# Side-chain swaps in a minibinder against a lytic transglycosylase

The target is a lytic transglycosylase from Enterobacterales.

Target sequence: CFIHVIRDKGWVRVSFLDDDLKEFLLYSFKLLDNGTLFLSMAVHREFAKNGERGVGFLNVSSGTTYLFNEDGNTIVREESFEPHVLEESQTVTDISGNYDHFPEFGHYESLIRIER

Starting binder: GKFTEKISKEQAKFERRVLKRLKKDLGDILDFDYEIDESDPNNIKLTLSSDSKEIIKGLRRVLSVGWEYMNTMDDEGFDKFIKEANKELKQLN

The two are predicted to dock like this:
Amino acid sequence: CFIHVIRDKGWVRVSFLDDDLKEFLLYSFKLLDNGTLFLSMAVHREFAKNGERGVGFLNVSSGTTYLFNEDGNTIVREESFEPHVLEESQTVTDISGNYDHFPEFGHYESLIRIER
Amino acid sequence: GKFTEKISKEQAKFERRVLKRLKKDLGDILDFDYEIDESDPNNIKLTLSSDSKEIIKGLRRVLSVGWEYMNTMDDEGFDKFIKEANKELKQLN
């Protein structure tokens, strides 16, 4: 598993890559007014087994996206591509683990944990 | 074939930007067209057209994956996303 962290003003993105460099998990954090990060979106992807190179856009067979709000309301978006089906639902999740600190260079341990 | 889907205003802005770049970069080698109809602001429609079902499927995947990056994407990130999308879509030629 490889981990790629990109940070910019107002957000941090953490990508988890498999051995074929396909991004199977993506965390998007937004910077809150109080200076902490909130995990606002998580995406888990599955890929068709055909061994294509690159990020694997054409190999994505399905994905689940969690859109988190600070009040606990969560939109769950489930998409598959063969055949193409998209379903959205709402639920309530425990977002207590969605908060983190904006990283200093090289100190990403809490941001890169797969389990949240 | 054709693929038509209702999209939000934010999706329309993003997907038009993506499709404009893909058509510029790949229009000579991949035969496809697109239209985003915003004549009814409450019913914005994307249409993708191609004789190749594989090209339509590929474009649909690129747009869906791109949507997942939309809020964490500056201009440099967008250019990298397009570069990777071009690389993968060229395989459909």

All structures and binding effects here are computed predictions, not experimental measurements.

## Trial 1: Glu84Gln/Leu92Val

As a result of Glu84Gln/Leu92Val, predicted affinity is essentially neither gained nor lost. In the binder's third helix, Gln84 rests against target Phe57 as glutamate did, suggesting that this contact needs no charge. The shorter Val92 only grazes target Leu58, at little apparent cost. The starting design remains the baseline, the best design so far.

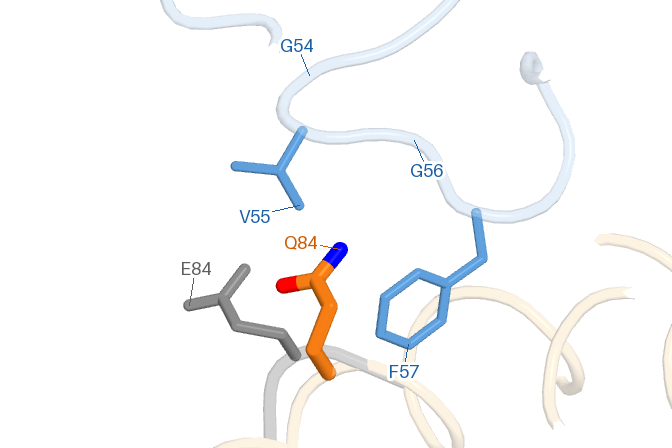
Glu84Gln near target Val55 and Phe57, with the old side chain gray, the new one orange and target residues blue. Each close-up shows one of several predicted models, with close polar atoms joined by dashes; some don't hold up in repeat predictions, and the text doesn't count them.

## Trial 2: Glu84Leu/Leu92Trp

In this binder, Glu84Leu/Leu92Trp sharply reduces predicted binding. The original side chains lie against target Phe57 and Leu58, but the variant cannot be placed reliably. Tryptophan may be too bulky, or leucine may suit position 84 poorly; the trial cannot separate the two.

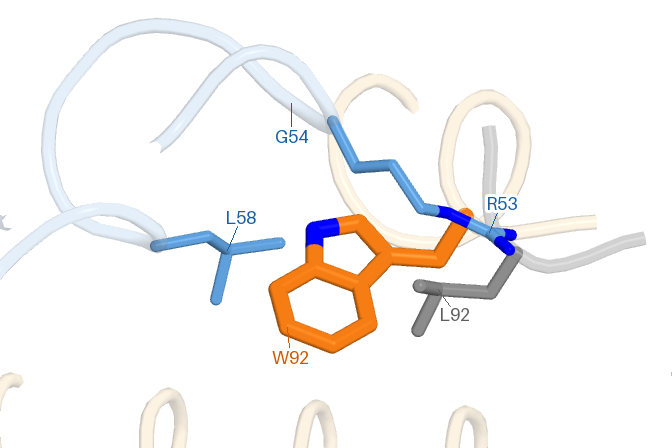
Leu92Trp beside target Arg53, Gly54 and Leu58.

## Trial 3: Arg60His/Asp74Glu

With Arg60His/Asp74Glu, the binder appears to bind less tightly in the model, and its position becomes uncertain. Arg60, in the second helix, forms a salt bridge with target Glu79 that a shorter, mostly neutral histidine would struggle to replace. The loop swap at 74 retains a negative charge where aspartate sits near target Asp8.

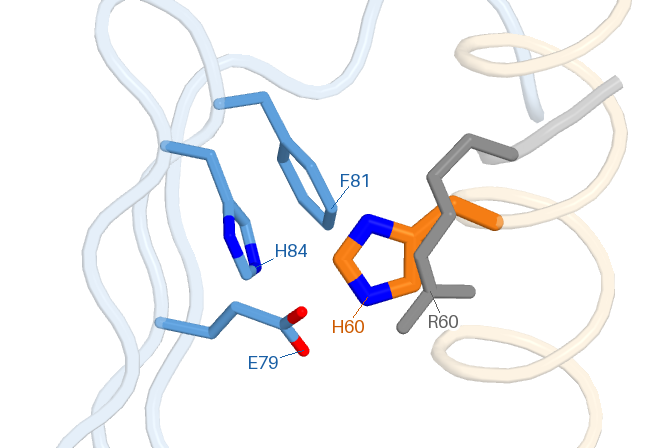
Arg60His with target Glu79, Phe81 and His84.

## Trial 4: Glu35Lys/Gln91Lys

As a result of Glu35Lys/Gln91Lys, predicted affinity is gained. Gln91, late in the third helix, only brushes target Glu52, whereas lysine forms a salt bridge with it. That pairing is the likeliest explanation, although strand position 35, which makes no lasting contact either way, could contribute through overall charge. Both swaps enter the baseline.

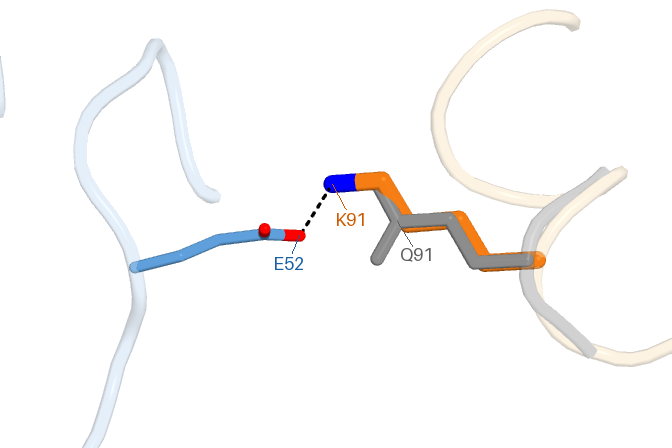
Gln91Lys beside target Glu52.

## Trial 5: Tyr69Lys

In this binder, Tyr69Lys boosts predicted binding. The tyrosine, in the second helix, lies against target Arg13, Glu23 and Leu26 and hydrogen-bonds to Glu23. Lysine keeps the packing on Arg13 and Leu26 while turning that hydrogen bond into a salt bridge. The new pairing seems to outweigh the nearby positive charges of target Arg13 and Arg45. Lys69 is carried forward.

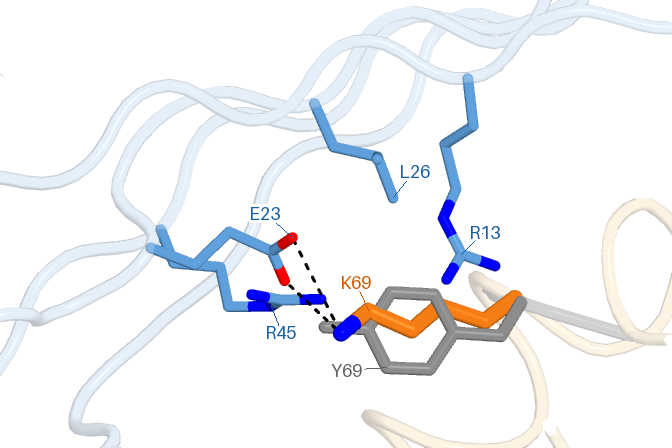
Tyr69Lys among target Arg13, Glu23, Leu26 and Arg45.

## Trial 6: Lys53Leu/Glu68Thr

With Lys53Leu/Glu68Thr, the binder is predicted to bind more tightly. Both swaps lie in the second helix. Thr68 touches target Val43 as glutamate did, but replaces a salt bridge to target Arg45 with a hydrogen bond. A compact side chain may fit better here, with less charge to strip of water. Position 53 has no stable contact before or after, yet leucine could steady the helix, so credit remains unassigned. Both swaps join the baseline.

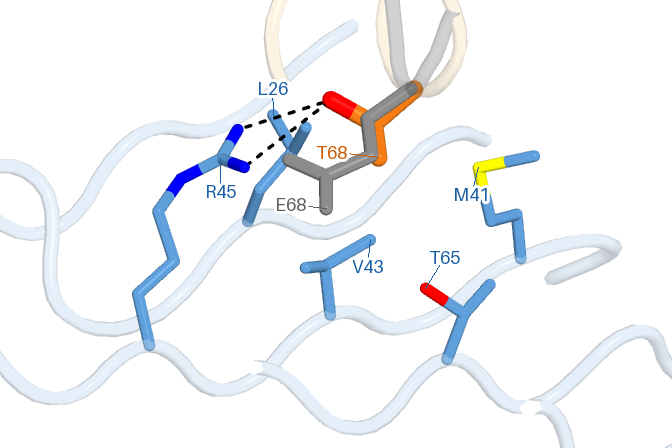
Glu68Thr near target Val43, Arg45 and Thr65.

## Trial 7: Lys57Leu

As a result of Lys57Leu, predicted affinity is lost. Lys57, in the second helix, forms a salt bridge with target Glu82; leucine instead leans on target His84. Nonpolar contact seems a poor substitute for the charge pair, so the baseline keeps lysine.

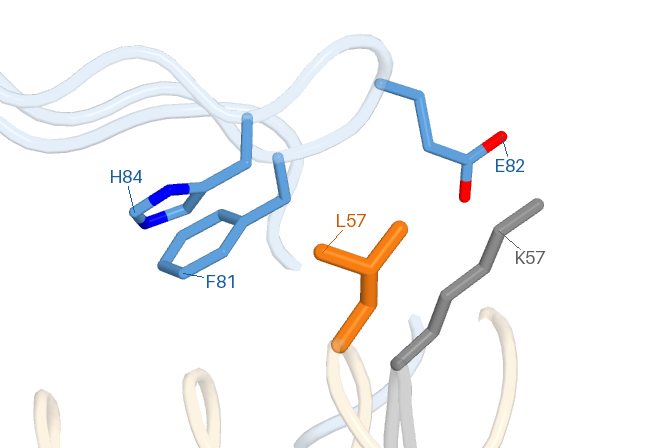
Lys57Leu with target Phe81, Glu82 and His84.

## Trial 8: Lys69Asn

In this binder, Lys69Asn reduces predicted binding. Asparagine removes the like-charge pairing with the target's arginines and hydrogen-bonds to Arg13, but gives up target Glu23 and Leu26. Farther away, binder Arg61 and Ser64 lose polar contacts too. Position 69 apparently benefits from both length and positive charge.

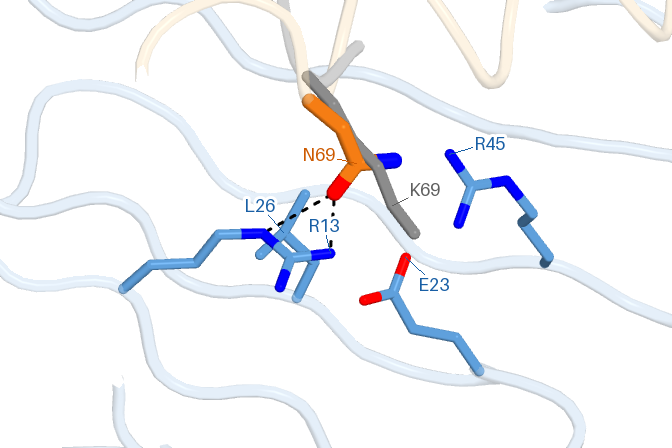
Lys69Asn among target Arg13, Glu23, Leu26 and Arg45.

## Trial 9: Thr72Trp/Leu92Gln

With Thr72Trp/Leu92Gln, the binder is expected to bind far less tightly. Loop residue Thr72 nestles against target Trp11 and Arg13, hydrogen-bonding to Arg13 through both backbone and side chain. Tryptophan keeps only the packing on Arg13, while Gln92 scarcely reaches target Leu58. Since a similar loss at 92 is tolerated in trial 1, Trp72 is the stronger suspect.

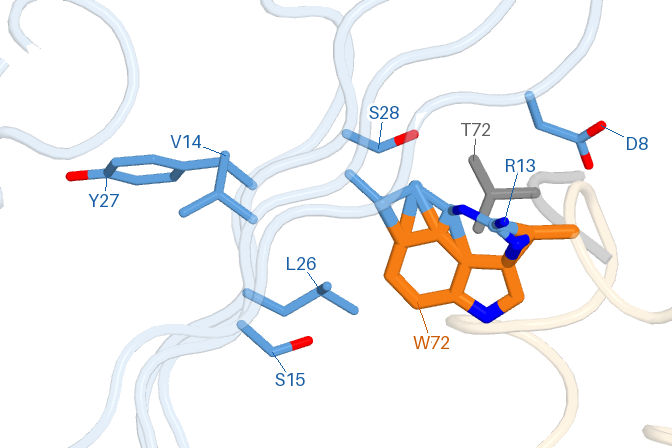
Thr72Trp near target Asp8, Arg13 and Leu26.

## Trial 10: Glu88Gln

As a result of Glu88Gln, modelled affinity falls. From the third helix, Glu88 hydrogen-bonds to the backbone of target Phe57 and Leu58. Glutamine still packs there but makes neither bond. The two side chains are nearly the same size, so the difference probably lies in the carboxylate, a strong acceptor for backbone NH groups.

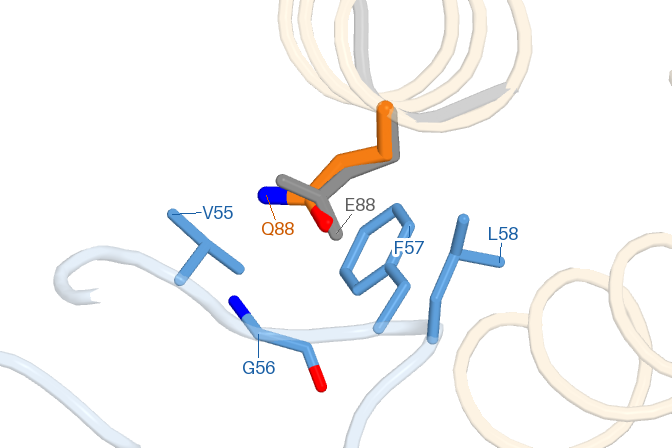
Glu88Gln beside target Val55, Gly56, Phe57 and Leu58.

## Trial 11: Thr68Gln/Lys69Tyr

In this binder, Thr68Gln/Lys69Tyr greatly reduces predicted binding. Gln68 preserves threonine's contacts and adds a hydrogen bond to target Thr65. Tyr69 trades the salt bridge with target Glu23 for a hydrogen bond, reversing trial 5, and binder Arg60 loses its bridge to target Glu79. The extra bond evidently cannot compensate, though glutamine's own effect is unresolved.

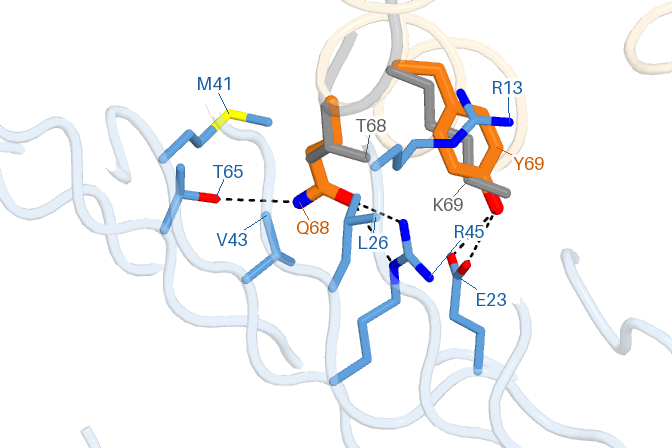
Thr68Gln/Lys69Tyr with target Arg13, Glu23, Val43, Arg45 and Thr65.

## Trial 12: Asp74Thr/Leu89Gln

With Asp74Thr/Leu89Gln, the binder appears much less tightly bound in the model, which finds no dependable arrangement. Asp74 sits near the like-charged target Asp8, and Leu89 hardly meets target Leu58, so the contacts do not explain this result. Either residue might support the binder's own fold.

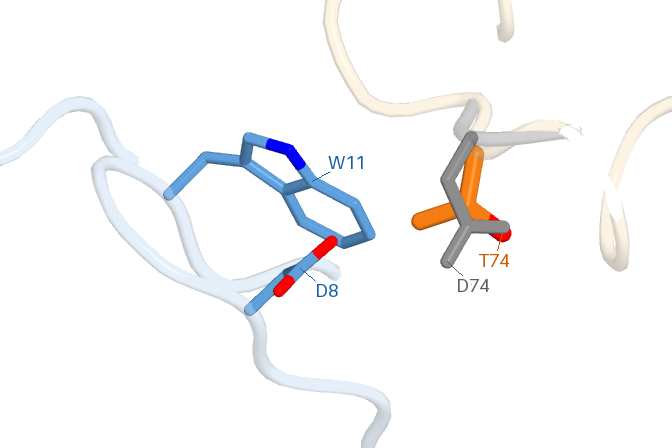
Asp74Thr near target Asp8 and Trp11, with the variant overlaid on the baseline pose.

## Trial 13: Val65Lys/Ala85Val

As a result of Val65Lys/Ala85Val, much predicted affinity is lost, and the complex becomes uncertain. Val65 and Ala85 meet target Phe57 from the second and third helices, and Val65 also touches target Arg45. Larger side chains could crowd the phenyl ring, and lysine would bring positive charge toward the arginine.

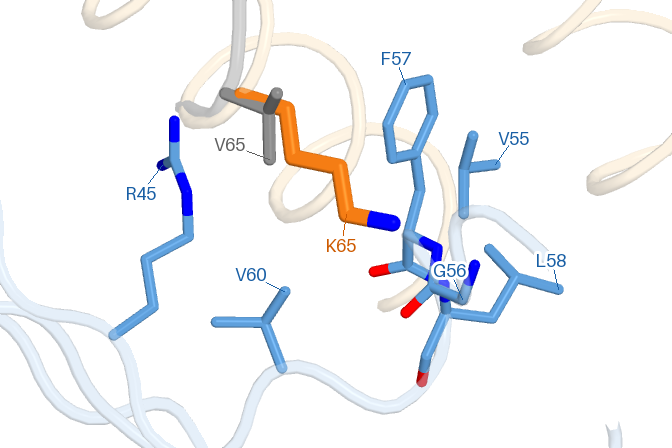
Val65Lys near target Arg45 and Phe57, with the variant overlaid on the baseline pose.

## Trial 14: Arg60Ala/Glu88Asp

In this binder, Arg60Ala/Glu88Asp reduces predicted binding. Alanine gives up the salt bridge to target Glu79 and most of the packing on target Phe81 and His84. Asp88 keeps the backbone bond to target Phe57 but loses the one to Leu58. Shortening either side chain could account for the decline.

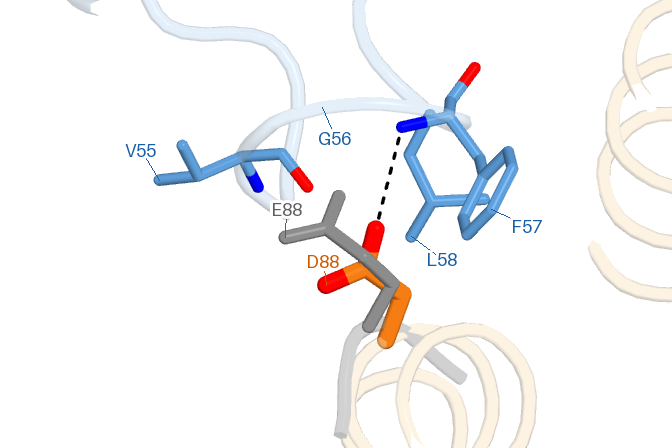
Glu88Asp beside target Val55, Gly56, Phe57 and Leu58.

## Trial 15: Asn71Ile

With Asn71Ile, the binder is predicted to bind far less tightly. Both side chains merely skim target Trp11, so local contacts offer no explanation. Binder Arg61 and Ser64 lose their bonds to target Glu82 and Glu79. Perhaps the loop needs a backbone shape that asparagine adopts more readily than branched isoleucine.

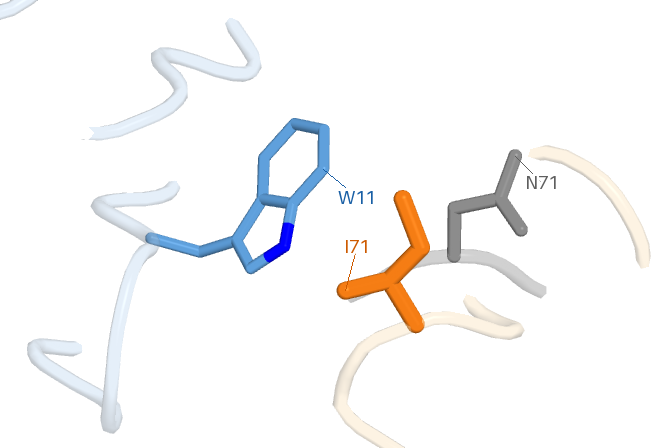
Asn71Ile beside target Trp11.

## Trial 16: Lys57Asn/Glu88Tyr

As a result of Lys57Asn/Glu88Tyr, computed affinity drops steeply, and no trustworthy placement emerges. Asparagine cannot form lysine's salt bridge with target Glu82, and tyrosine puts a bulky ring where a carboxylate meets the backbone of target Phe57 and Leu58. Both positions are sensitive individually, so both swaps may contribute.

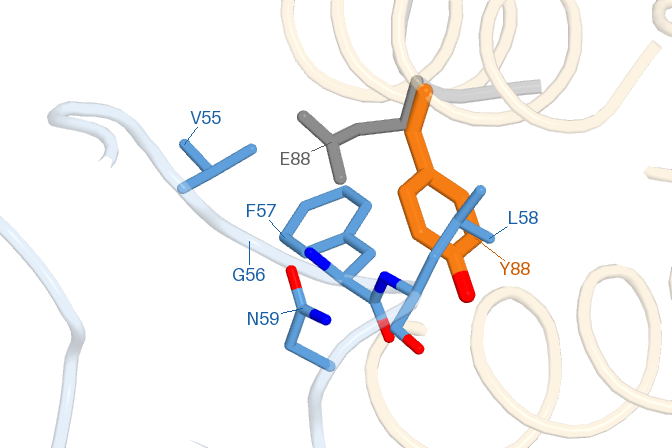
Glu88Tyr near target Gly56, Phe57 and Leu58, with the variant overlaid on the baseline pose.

## Trial 17: Arg60Thr/Ser64Ile

In this binder, Arg60Thr/Ser64Ile strongly reduces predicted binding and leaves the docking in doubt. Arg60 and Ser64, one helical turn apart, both bond to target Glu79 and touch target Phe81. Threonine lacks the charge and reach, and isoleucine lacks the hydroxyl, so the acid may be left without partners.

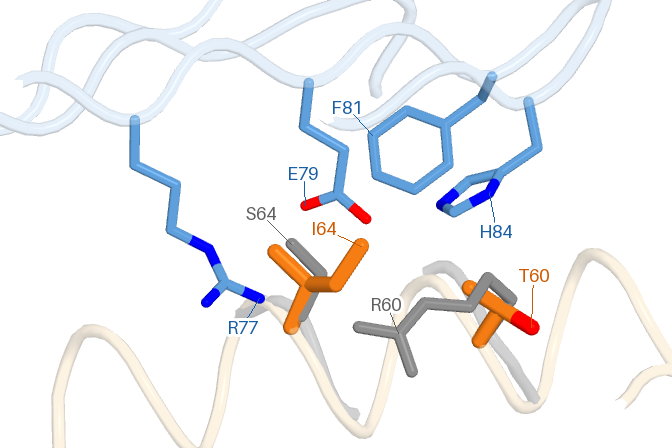
Arg60Thr/Ser64Ile near target Glu79, Phe81 and His84, with the variant overlaid on the baseline pose.

## Trial 18: Lys80Arg/Glu88Asp

With Lys80Arg/Glu88Asp, the modelled binder holds the target less tightly. Position 80, in the third helix, goes from fleeting contact with target His4 to no consistent contact. Asp88 again misses the backbone of target Leu58. Alongside trial 14, this suggests that glutamate's length matters as well as its charge, although aspartate is never tested alone.

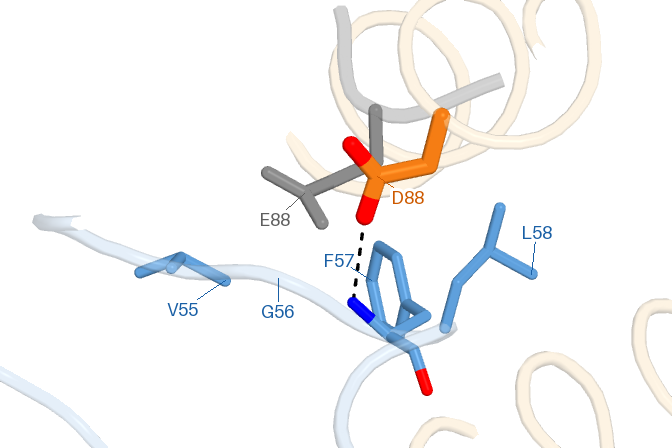
Glu88Asp with target Val55, Gly56, Phe57 and Leu58.

## Trial 19: Glu5Asp/Lys57Gly

As a result of Glu5Asp/Lys57Gly, predicted affinity falls heavily. In the first strand, Asp5 exchanges glutamate's unfavorable proximity to target Glu79 for a salt bridge with target Arg77 and packing on Leu86. Gly57, however, forfeits the bridge to target Glu82 and may loosen the helix, while binder Val65 and Trp67 lose packing. Glycine is the likelier cause, given trial 7.

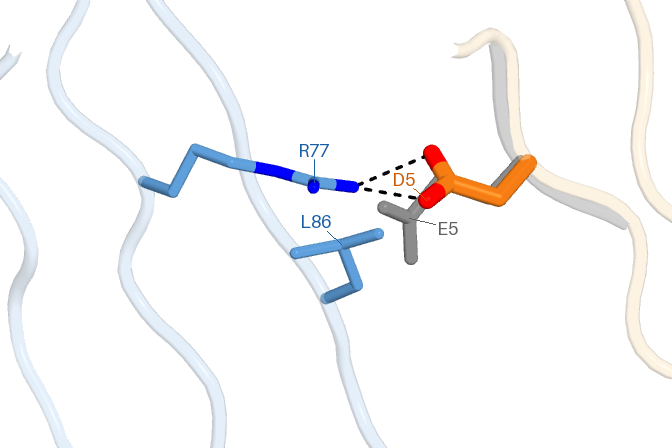
Glu5Asp near target Arg77 and Leu86, with the old binder overlaid on the new pose.

## The final design

The best design is the baseline from trial 6, carrying Glu35Lys/Lys53Leu/Glu68Thr/Tyr69Lys/Gln91Lys. It is predicted to bind far better than the starting binder, with a confidently modelled interface.

Final binder: GKFTEKISKEQAKFERRVLKRLKKDLGDILDFDYKIDESDPNNIKLTLSSDSLEIIKGLRRVLSVGWTKMNTMDDEGFDKFIKEANKELKKLN

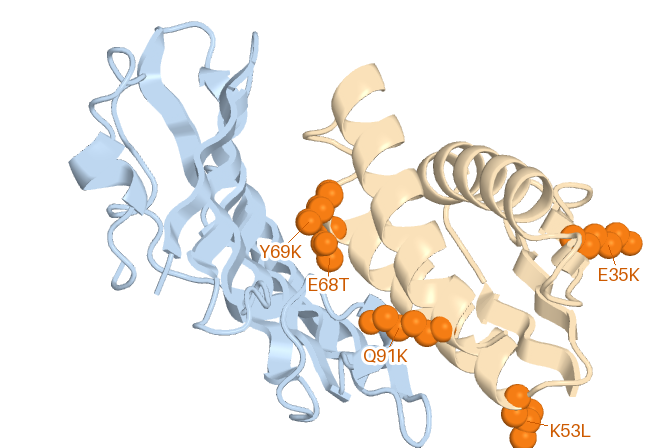
The whole final complex, with the target pale blue, the binder pale orange and side chains that differ from the start as orange spheres.

## What this target wants from a binder

The predictions favor a close nonpolar fit around target Phe57, supplied by binder Val62, Val65, Phe81 and Ala85, with Glu88 bonding to the backbone of target Phe57 and Leu58. They also favor long, positive side chains facing the target's acids: Lys69 for Glu23, Lys91 for Glu52, Arg60 for Glu79, and Lys57 and Arg61 for Glu82.

Small hydroxyl-bearing residues appear to suit binder positions 64, 68 and 72, which bond to target Glu79, Arg45 and Arg13, respectively. The evidence for these, and for positions 60, 65, 85 and 91, comes from paired swaps, while 61, 62 and 81 are untested.

The predictions argue against adding bulk near target Phe57, Leu58 or Arg13, removing the positive partners of the target's acids, and shortening or neutralizing binder Glu88. They also favor keeping binder Asn71, even though it hardly contacts the target.